Side-chain replacements in a nanobody against a Marinomonas Hpt domain

A helical surface that mixes hydrocarbon side chains with polar and charged ones poses a chemical problem: a binder must cover the nonpolar patches while finding partners for the polar groups it takes away from water. Here that surface belongs to an Hpt domain protein from Marinomonas, and the binder is a nanobody. All structures and outcomes below are a prediction model's expectations, and real binding may differ.

Target sequence: MVVDHPHFKSLKDILGRDKLVKVARSYEQDSQAKLIALEQAVQADDLDDVTHLSHSLKSASSNLALVSLASLFAQMEANASQGQTDALGELLQAAKAEYPAALRTLHELL

Starting nanobody: EVQLVESGGGLVQPGRSLTLSCAASGFTSGDYVAGWYRQAPGKQRELVAAILNGVTNYADSVKGRFTISRDNAKNSIYLQMNSLRPEDTALYYCAIYIYDISLRENPKREDYWGQGTQVTVSS

The two are predicted to dock like this:
Amino acid sequence: MVVDHPHFKSLKDILGRDKLVKVARSYEQDSQAKLIALEQAVQADDLDDVTHLSHSLKSASSNLALVSLASLFAQMEANASQGQTDALGELLQAAKAEYPAALRTLHELL
Amino acid sequence: EVQLVESGGGLVQPGRSLTLSCAASGFTSGDYVAGWYRQAPGKQRELVAAILNGVTNYADSVKGRFTISRDNAKNSIYLQMNSLRPEDTALYYCAIYIYDISLRENPKREDYWGQGTQVTVSS
């Protein structure tokens, strides 16, 4: 499930369509930058940065009902915070592969 | 356990200002949808203001007079109420909508509400 549709509808009811478009644009710009920084942190074995960046991406993705991306970032956060690095590369690539579809679905639902 | 505690309500004269505060605790920090709702006696609860990631939305009846804001460092949400009117008399509730708490297996949105703070606007 790329998007939780009931949650997304609730966001539209609370914020209104025009305001939710603004949140989505901010998310896209911010998440692209953080995903680049996250990749750099994984390559550098900077687990504090991986934890921080993946937490931020998890939270922002969750707030827009992007449940599949949020789950991937949650797994990265959990692994990095426990000092475990084996799965981080695979999780990052899965998130990068899903990211375009998540954004496309988000924009279709706006 | 997530807890929301509102404060700042009181009795004020028309045309005056109040600032409501909502202290949030019991969850990991991050972006979340926050809002202020109000309920007057005999009326349905209504949305007053909402905020997510710096983007705000207001009920038409309060636009230009009320401002919602958020301090992430203090995990607090504020409602600045200017030019208060008798019609603003109500019990004001803080609400937070968090998705992260249920991410372990089947992520779900969870809604949290405070107990409310009374605002009375009267001569």
């Amino acid at each position: 499930m790329v998007v939780d549709h009931p949650h997304f509808k609730s966001l539209k009811d609370i914020l209104g369509r025009d305001k939710l478009v603004k949140v989505a644009r901010s998310y896209e710009q911010d998440s692209q930058a953080k995903l680049i920084a996250l990749e750099q942190a994984v390559q550098a074995d900077d687990l504090d940065d991986v934890t921080h960046l993946s937490h931020s991406l998890k939270s922002a993705s969750s707030n827009l009902a992007l449940v599949s991306l949020a789950s991937l970032f949650a797994q990265m956060e959990a692994n990095a915070s426990q000092g475990q690095t084996d799965a981080l590369g695979e999780l990052l690539q899965a998130a990068k592969a899903e990211y375009p579809a998540a954004l496309r679905t988000l924009h279709e639902l706006l | 356990e997530v807890q929301l505690v509102e404060s700042g309500g009181g009795l004020v004269q028309p045309g005056r200002s109040l600032t409501l505060s909502c202290a949030a605790s019991g969850f990991t920090s991050g972006d979340y949808v926050a809002g202020w709702y109000r309920q007057a006696p005999g009326k349905q609860r209504e949305l007053v203001a909402a905020i997510l990631n710096g983007v705000t939305n207001y009920a038409d009846s309060v636009k230009g007079r009320f401002t919602i804001s958020r301090d992430n460092a203090k995990n607090s949400i504020y409602l600045q109420m200017n030019s208060l009117r008798p019609e603003d008399t109500a019990l004001y509730y803080c609400a937070i909508y968090i998705y992260d708490i249920s991410l372990r297996e089947n992520p779900k949105r969870e809604d949290y509400w405070g107990q409310g703070t009374q605002v009375t606007v009267s001569s």

Numbering runs sequentially along each chain, without an antibody scheme. At the start, the nanobody's CDR1 loop meets target His55 and Asn63, CDR2 lies across target Leu15, Lys19 and Val23, and CDR3 reaches target Asp4, His7 and Val67. Each design is made from, and compared with, the best so far, called the incumbent.

1. N57F in CDR2 and Y99Q in CDR3 give a large predicted loss. In the incumbent, Asn57 hydrogen-bonds to the backbone of target Ile14 and Leu15, while Tyr99 bonds to target Asp4 and rests against His7. Phenylalanine lacks the amide and glutamine lacks the ring, but the model cannot place this design reliably, so its contacts are unknown.

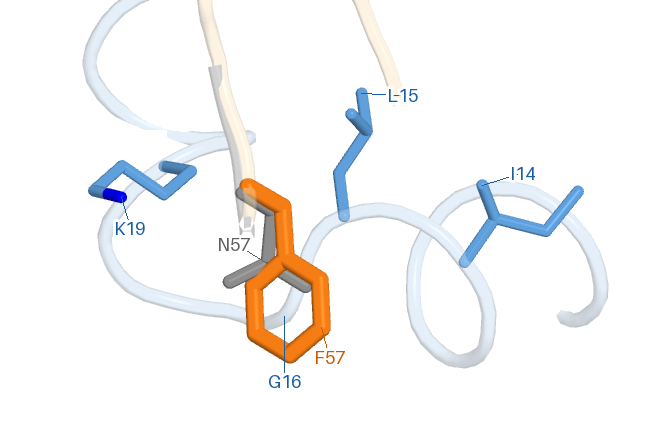
N57F is overlaid on the earlier pose near target Ile14, Leu15 and Lys19, with the old side chain gray, the new one orange and the target blue. Each close-up shows one of several predicted models, with close polar atoms joined by dashes; the text goes by what most predictions agree on, which may be fewer bonds.

2. With Y97L and L103P, both in CDR3, the nanobody is more likely to bind, by the model. Leu97 touches target His7, where tyrosine touched Ile14. Pro103 settles against target Ala74 and Gln75, whereas leucine had no lasting partner. Binder Ile101 also gains target Ser62 and Val67, although binder Asp31 loses its backbone bond to target Asn63. The rigid proline may help seat the loop. Both replacements enter the incumbent.

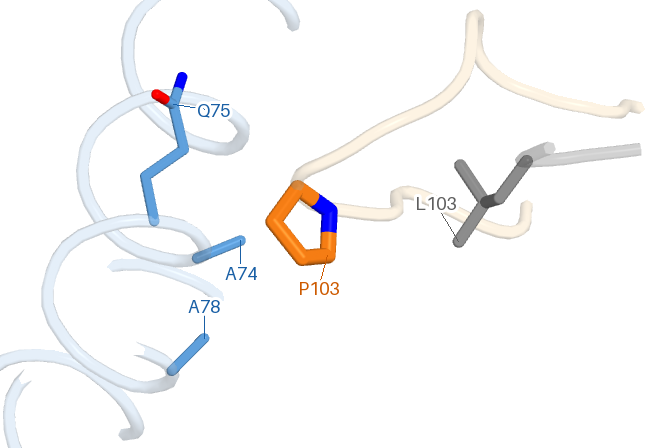
L103P is shown near target Ala74, Gln75 and Ala78, with the old binder overlaid on the new pose.

3. The CDR3 pair Y99V and I101L scores below the incumbent. Val99 still touches target His7 but has no hydroxyl for Asp4. Leu101 keeps target Ala70 and trades Ser62, Val67 and Ser71 for Lys58. Binder Pro103 loses its packing too, suggesting that the loop shifts.

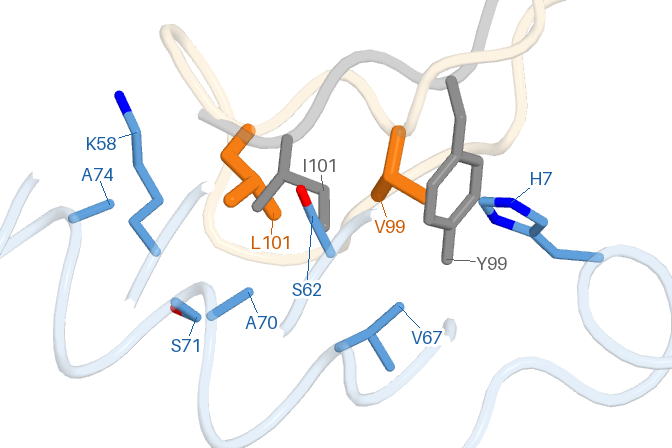
I101L and Y99V appear with target His7, Lys58, Ser62 and Ala70.

4. D31N in CDR1 and L52Q in CDR2 are predicted to diminish binding sharply. The incumbent's Asp31 hydrogen-bonds to target Ser59, and its Leu52 lies against target Leu15 and Asn63. A polar amide may be a poor neighbor for that target leucine, but no dependable pose emerges to check this.

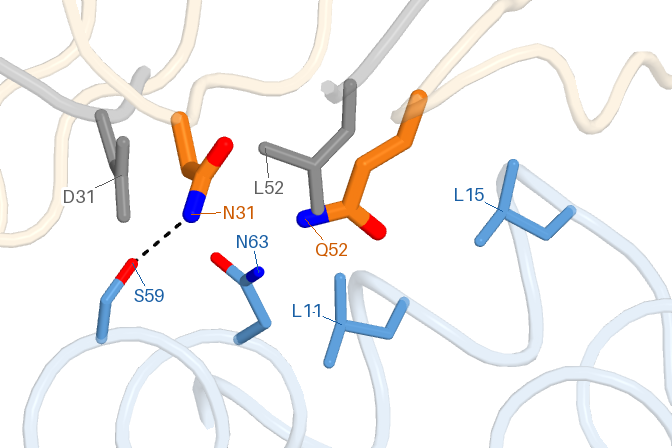
L52Q and D31N appear with target Leu11, Leu15, Ser59 and Asn63.

5. N53T in CDR2 with Y99R brings a predicted loss. Thr53 grazes target Val23, where asparagine had no stable contact. Arg99 replaces tyrosine's hydrogen bond to target Asp4 with a salt bridge and also bonds to His7, while binder Ile101 leaves target Val67. The new contacts look favorable and do not readily explain the result.

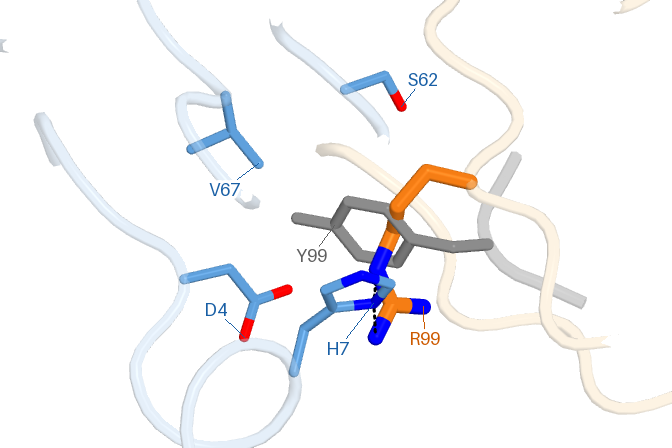
Y99R is shown among target Asp4, His7, Ser62 and Val67.

6. D31A and N53A produce a large predicted gain. Ala31 gives up the hydrogen bond to target Ser59 and only brushes Ser59, Ser62 and Asn63. Ala53 lightly touches target Val23 and Asn63. Added contact hardly accounts for the gain; perhaps small side chains fit here without the cost of stripping water from polar groups. This design becomes the incumbent.

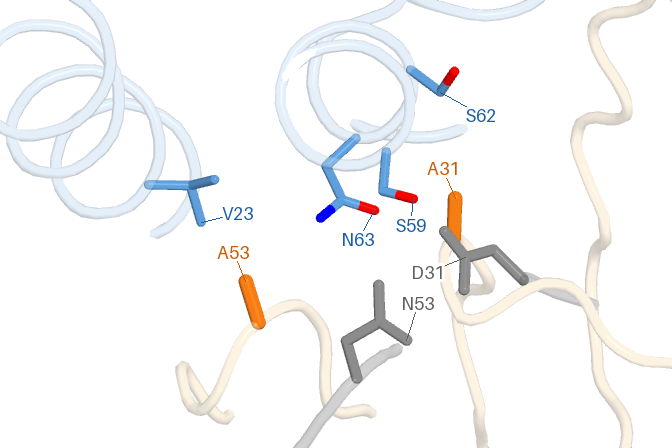
D31A and N53A appear with target Val23, Ser59, Ser62 and Asn63.

7. A design carrying A31L and Y99K scores far below the incumbent. Leu31 presses on target Ala60 and Asn63, and its backbone bonds to Ser59 and Asn63. Lys99 keeps tyrosine's neighbors and forms a salt bridge with target Asp4. Binder Leu52, however, loses target Asn63. Crowding at position 31 or removal of the ring at 99 may outweigh the added bonds.

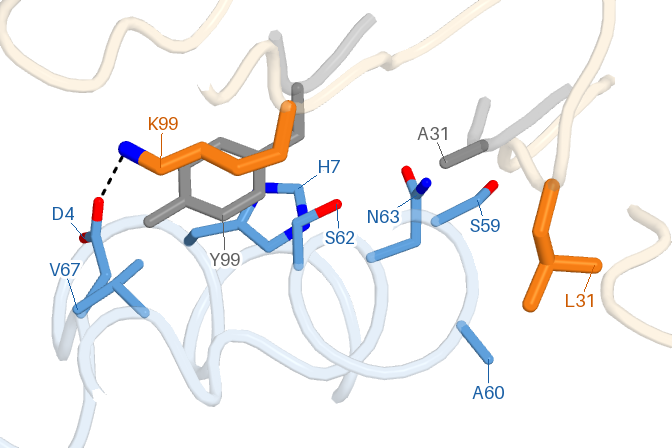
Y99K and A31L appear with target Asp4, His7, Ser59 and Asn63.

8. G30D in CDR1 and I101V in CDR3 are predicted to boost binding. Asp30 forms a hydrogen bond to target His55, which glycine did not hold. Val101 preserves isoleucine's packing against target Ala70 and Ser71 with a smaller side chain, though nanobody framework residue Leu47 loses target Ile14. The new bond plausibly contributes, but the replacements are not tested apart. Both are carried forward.

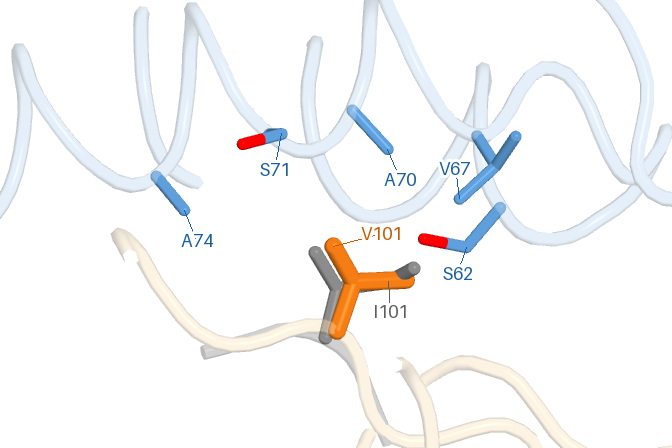
I101V is shown near target Val67, Ala70 and Ser71.

9. N57F, now with S102T in CDR3, makes the nanobody less likely to bind, by the model. Phe57 still touches target Leu15 but loses Lys19 and the bonds to the target backbone. Thr102, like serine, only skims target Ser71 and Ala74, so the missing amide is the likelier cause.

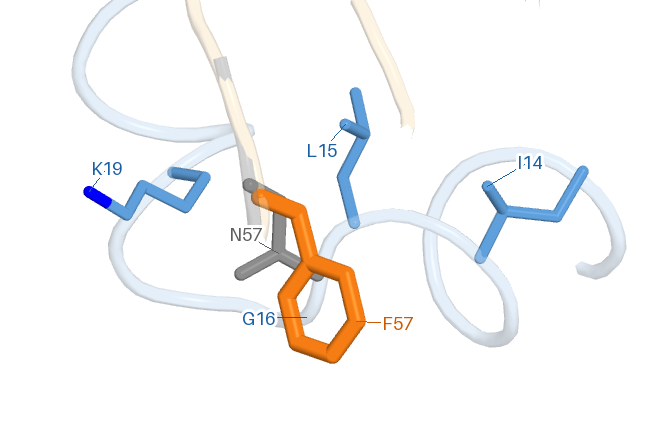
N57F is shown beside target Ile14, Leu15, Gly16 and Lys19.

10. A predicted loss follows from V101L and P107Y in CDR3. Leu101 keeps target Ala70 but exchanges Ser71 for Ser62. Tyr107 retains proline's contact with target Val67 and adds a hydrogen bond to Ser71. Meanwhile binder Tyr99 loses target Ser62 and binder Pro103 loses target Gln75, as though the extra bulk displaces the loop.

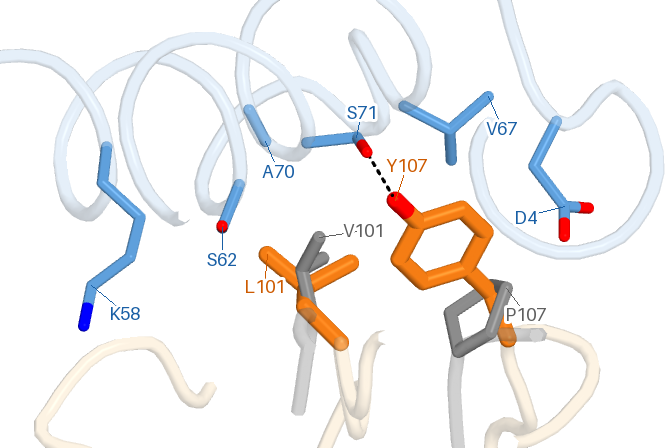
V101L and P107Y appear with target Ser62, Val67, Ala70 and Ser71.

11. The CDR2 replacements A53L and N57D score far below the incumbent. Leu53 meets target Val23 more fully than alanine does, and Asp57 forms a salt bridge with target Lys19. Yet the bonds to the backbone of target Ile14 and Leu15 vanish, as does binder Asp30's bond to target His55. Unlike asparagine, a charged aspartate side chain cannot donate a hydrogen bond, which may matter here.

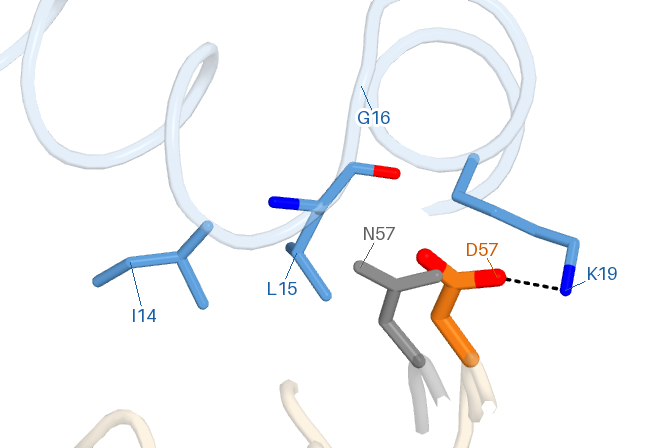
N57D is shown beside target Ile14, Leu15 and Lys19.

12. L52F and P107E together bring a large predicted loss. Phe52 adds target Leu11 and Val23 to leucine's contacts, while binder Val55 loses target Lys22. Glu107 keeps target Val67 but puts a negative charge close to Asp4. Charge repulsion, an oversized ring or both could be responsible.

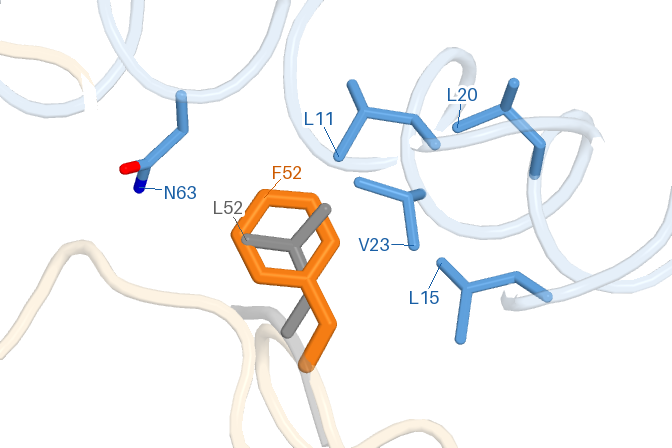
L52F is shown among target Leu11, Leu15, Val23 and Asn63.

13. With A50L in CDR2 and Y99W, the design is much less likely to bind, by the model. Leu50 lies against target Leu15, which alanine only grazed. Trp99 stays on target His7 but leaves Asp4 and Ser62 for Ser10, Leu11 and Ile14. Binder Asn57 loses its bonds to the target backbone, suggesting that added bulk can disturb an unchanged residue.

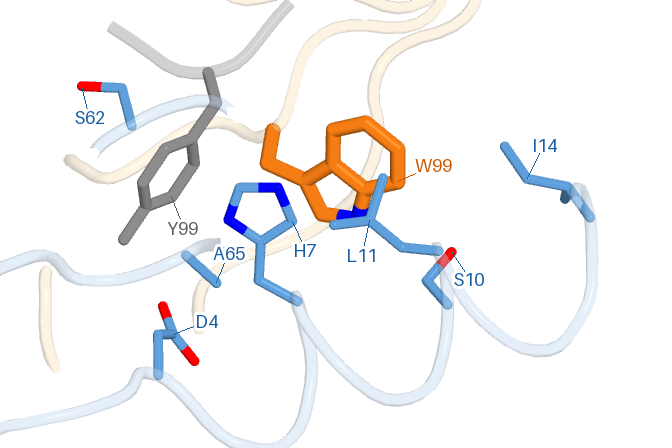
Y99W is shown among target Asp4, His7, Ser10, Leu11 and Ile14.

14. L52Q with R109S in CDR3 is predicted to diminish binding greatly. Gln52 keeps leucine's neighbors and adds hydrogen bonds to target Asn63. Ser109 holds target His7 but loses arginine's bond to Ser10. That lost bond, or the cost of placing an amide against target Leu15, may outweigh the additions.

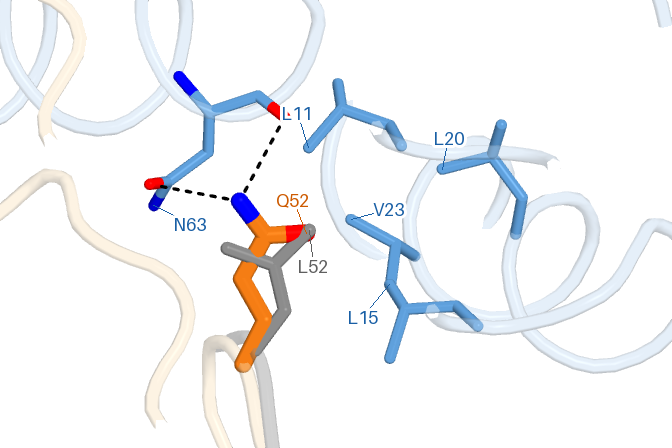
L52Q is shown among target Leu11, Leu15, Val23 and Asn63.

15. Y99G and R109Y score below the incumbent. Gly99 forfeits the bond to target Asp4 and nearly all of tyrosine's packing. Tyr109 covers target Asp4, His7 and Val67 but lacks arginine's bonds to His7 and Ser10, and binder Asp30 loses its bond to target His55. The new ring seems an incomplete substitute for these interactions.

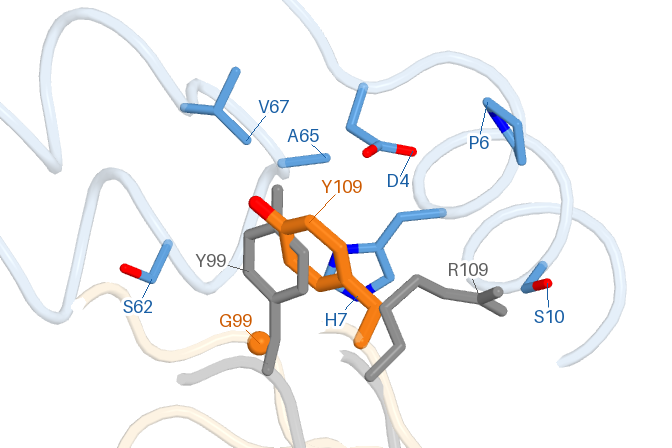
R109Y and Y99G appear with target Asp4, His7, Ser10 and Val67.

16. Pairing P107K with R109Y gives a predicted loss. Lys107 leaves target Val67 and finds no stable partner. Tyr109 rests on target Pro6 and His7 and bonds to Ser10, but no longer bonds to His7. Binder Asp30, Val55 and Tyr99 also lose contacts, so the disturbance appears to spread across the interface.

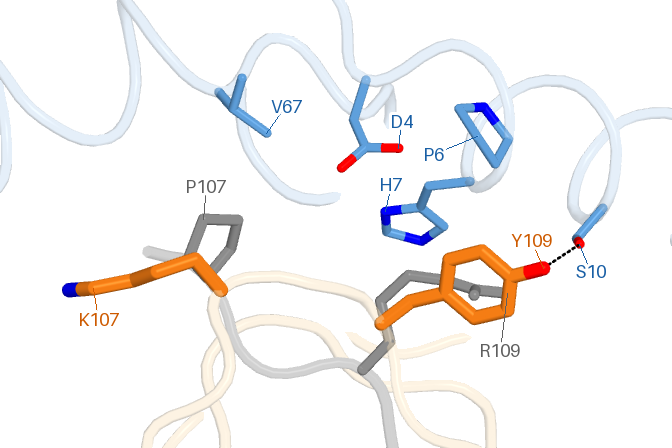
R109Y and P107K appear with target Pro6, His7, Ser10 and Val67.

17. L97H and P107L leave the nanobody less likely to bind, by the model. His97 touches target Ile14 instead of His7, while Leu107 keeps target Val67. Binder Arg109 loses its hydrogen bond to target His7. A looser fit around that histidine may count for more than the packing gained elsewhere, on target Ile14, Val67 and Ser71.

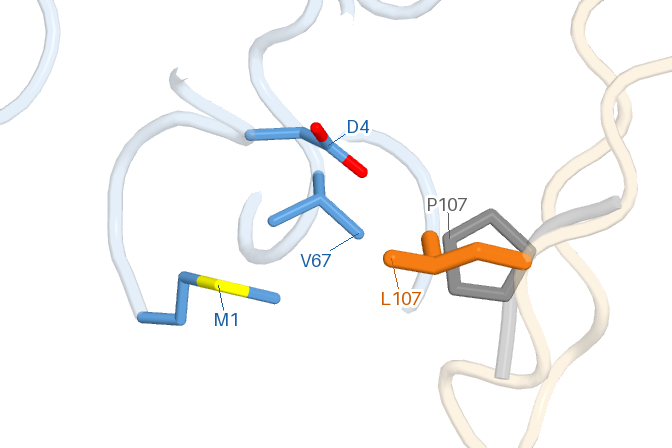
P107L is shown near target Met1, Asp4 and Val67.

18. V33A in CDR1 and N106R in CDR3 score about level with the incumbent, which stays. Ala33 gives up target Ile14 and just reaches Leu11. Binder Leu47, Leu52 and Val55 gain target Ile14, Leu11 and Leu15, respectively, perhaps compensating. Neither side chain at binder position 106 engages the target consistently.

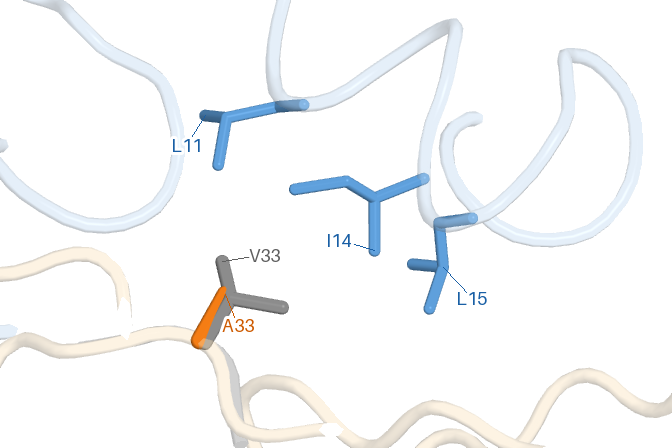
V33A is shown near target Leu11, Ile14 and Leu15.

Design 8 ranks best overall. It carries G30D, D31A, N53A, Y97L, I101V and L103P, scores far above the start and has a confidently predicted interface.

Final nanobody: EVQLVESGGGLVQPGRSLTLSCAASGFTSDAYVAGWYRQAPGKQRELVAAILAGVTNYADSVKGRFTISRDNAKNSIYLQMNSLRPEDTALYYCAILIYDVSPRENPKREDYWGQGTQVTVSS

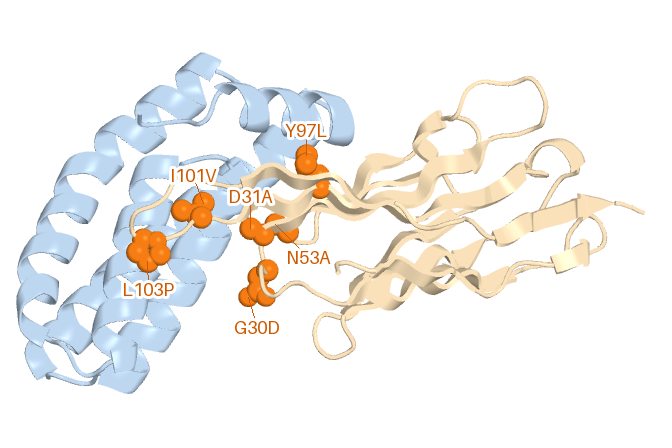
The final complex shows the target in pale blue and the nanobody in pale orange, with side chains that differ from the start as orange spheres.

In CDR2, the predictions favor Asn57, whose amide bonds to the backbone of target Ile14 and Leu15, alongside moderate nonpolar side chains: Leu52 on target Leu15 and Val55 on target Lys19, Lys22 and Val23. In CDR3 they favor Leu97, Tyr99 and Arg109 around target His7, with the tyrosine bonding to target Asp4 and the arginine to target His7 and Ser10. The binder's compact Val101, Pro103 and Pro107 follow the target helix from Val67 to Gln75. Small alanines appear to suit binder positions 31 and 53, and binder Asp30 supplies a partner for target His55.

The predictions disfavor designs that remove binder Asn57 or Tyr99, put a polar or aromatic group at 52, add bulk at 31 or 50, use leucine at 101, or bring an acid close to target Asp4. Even a new salt bridge does not ensure a predicted gain. Because the replacements come in pairs, each preference at a single position remains an inference.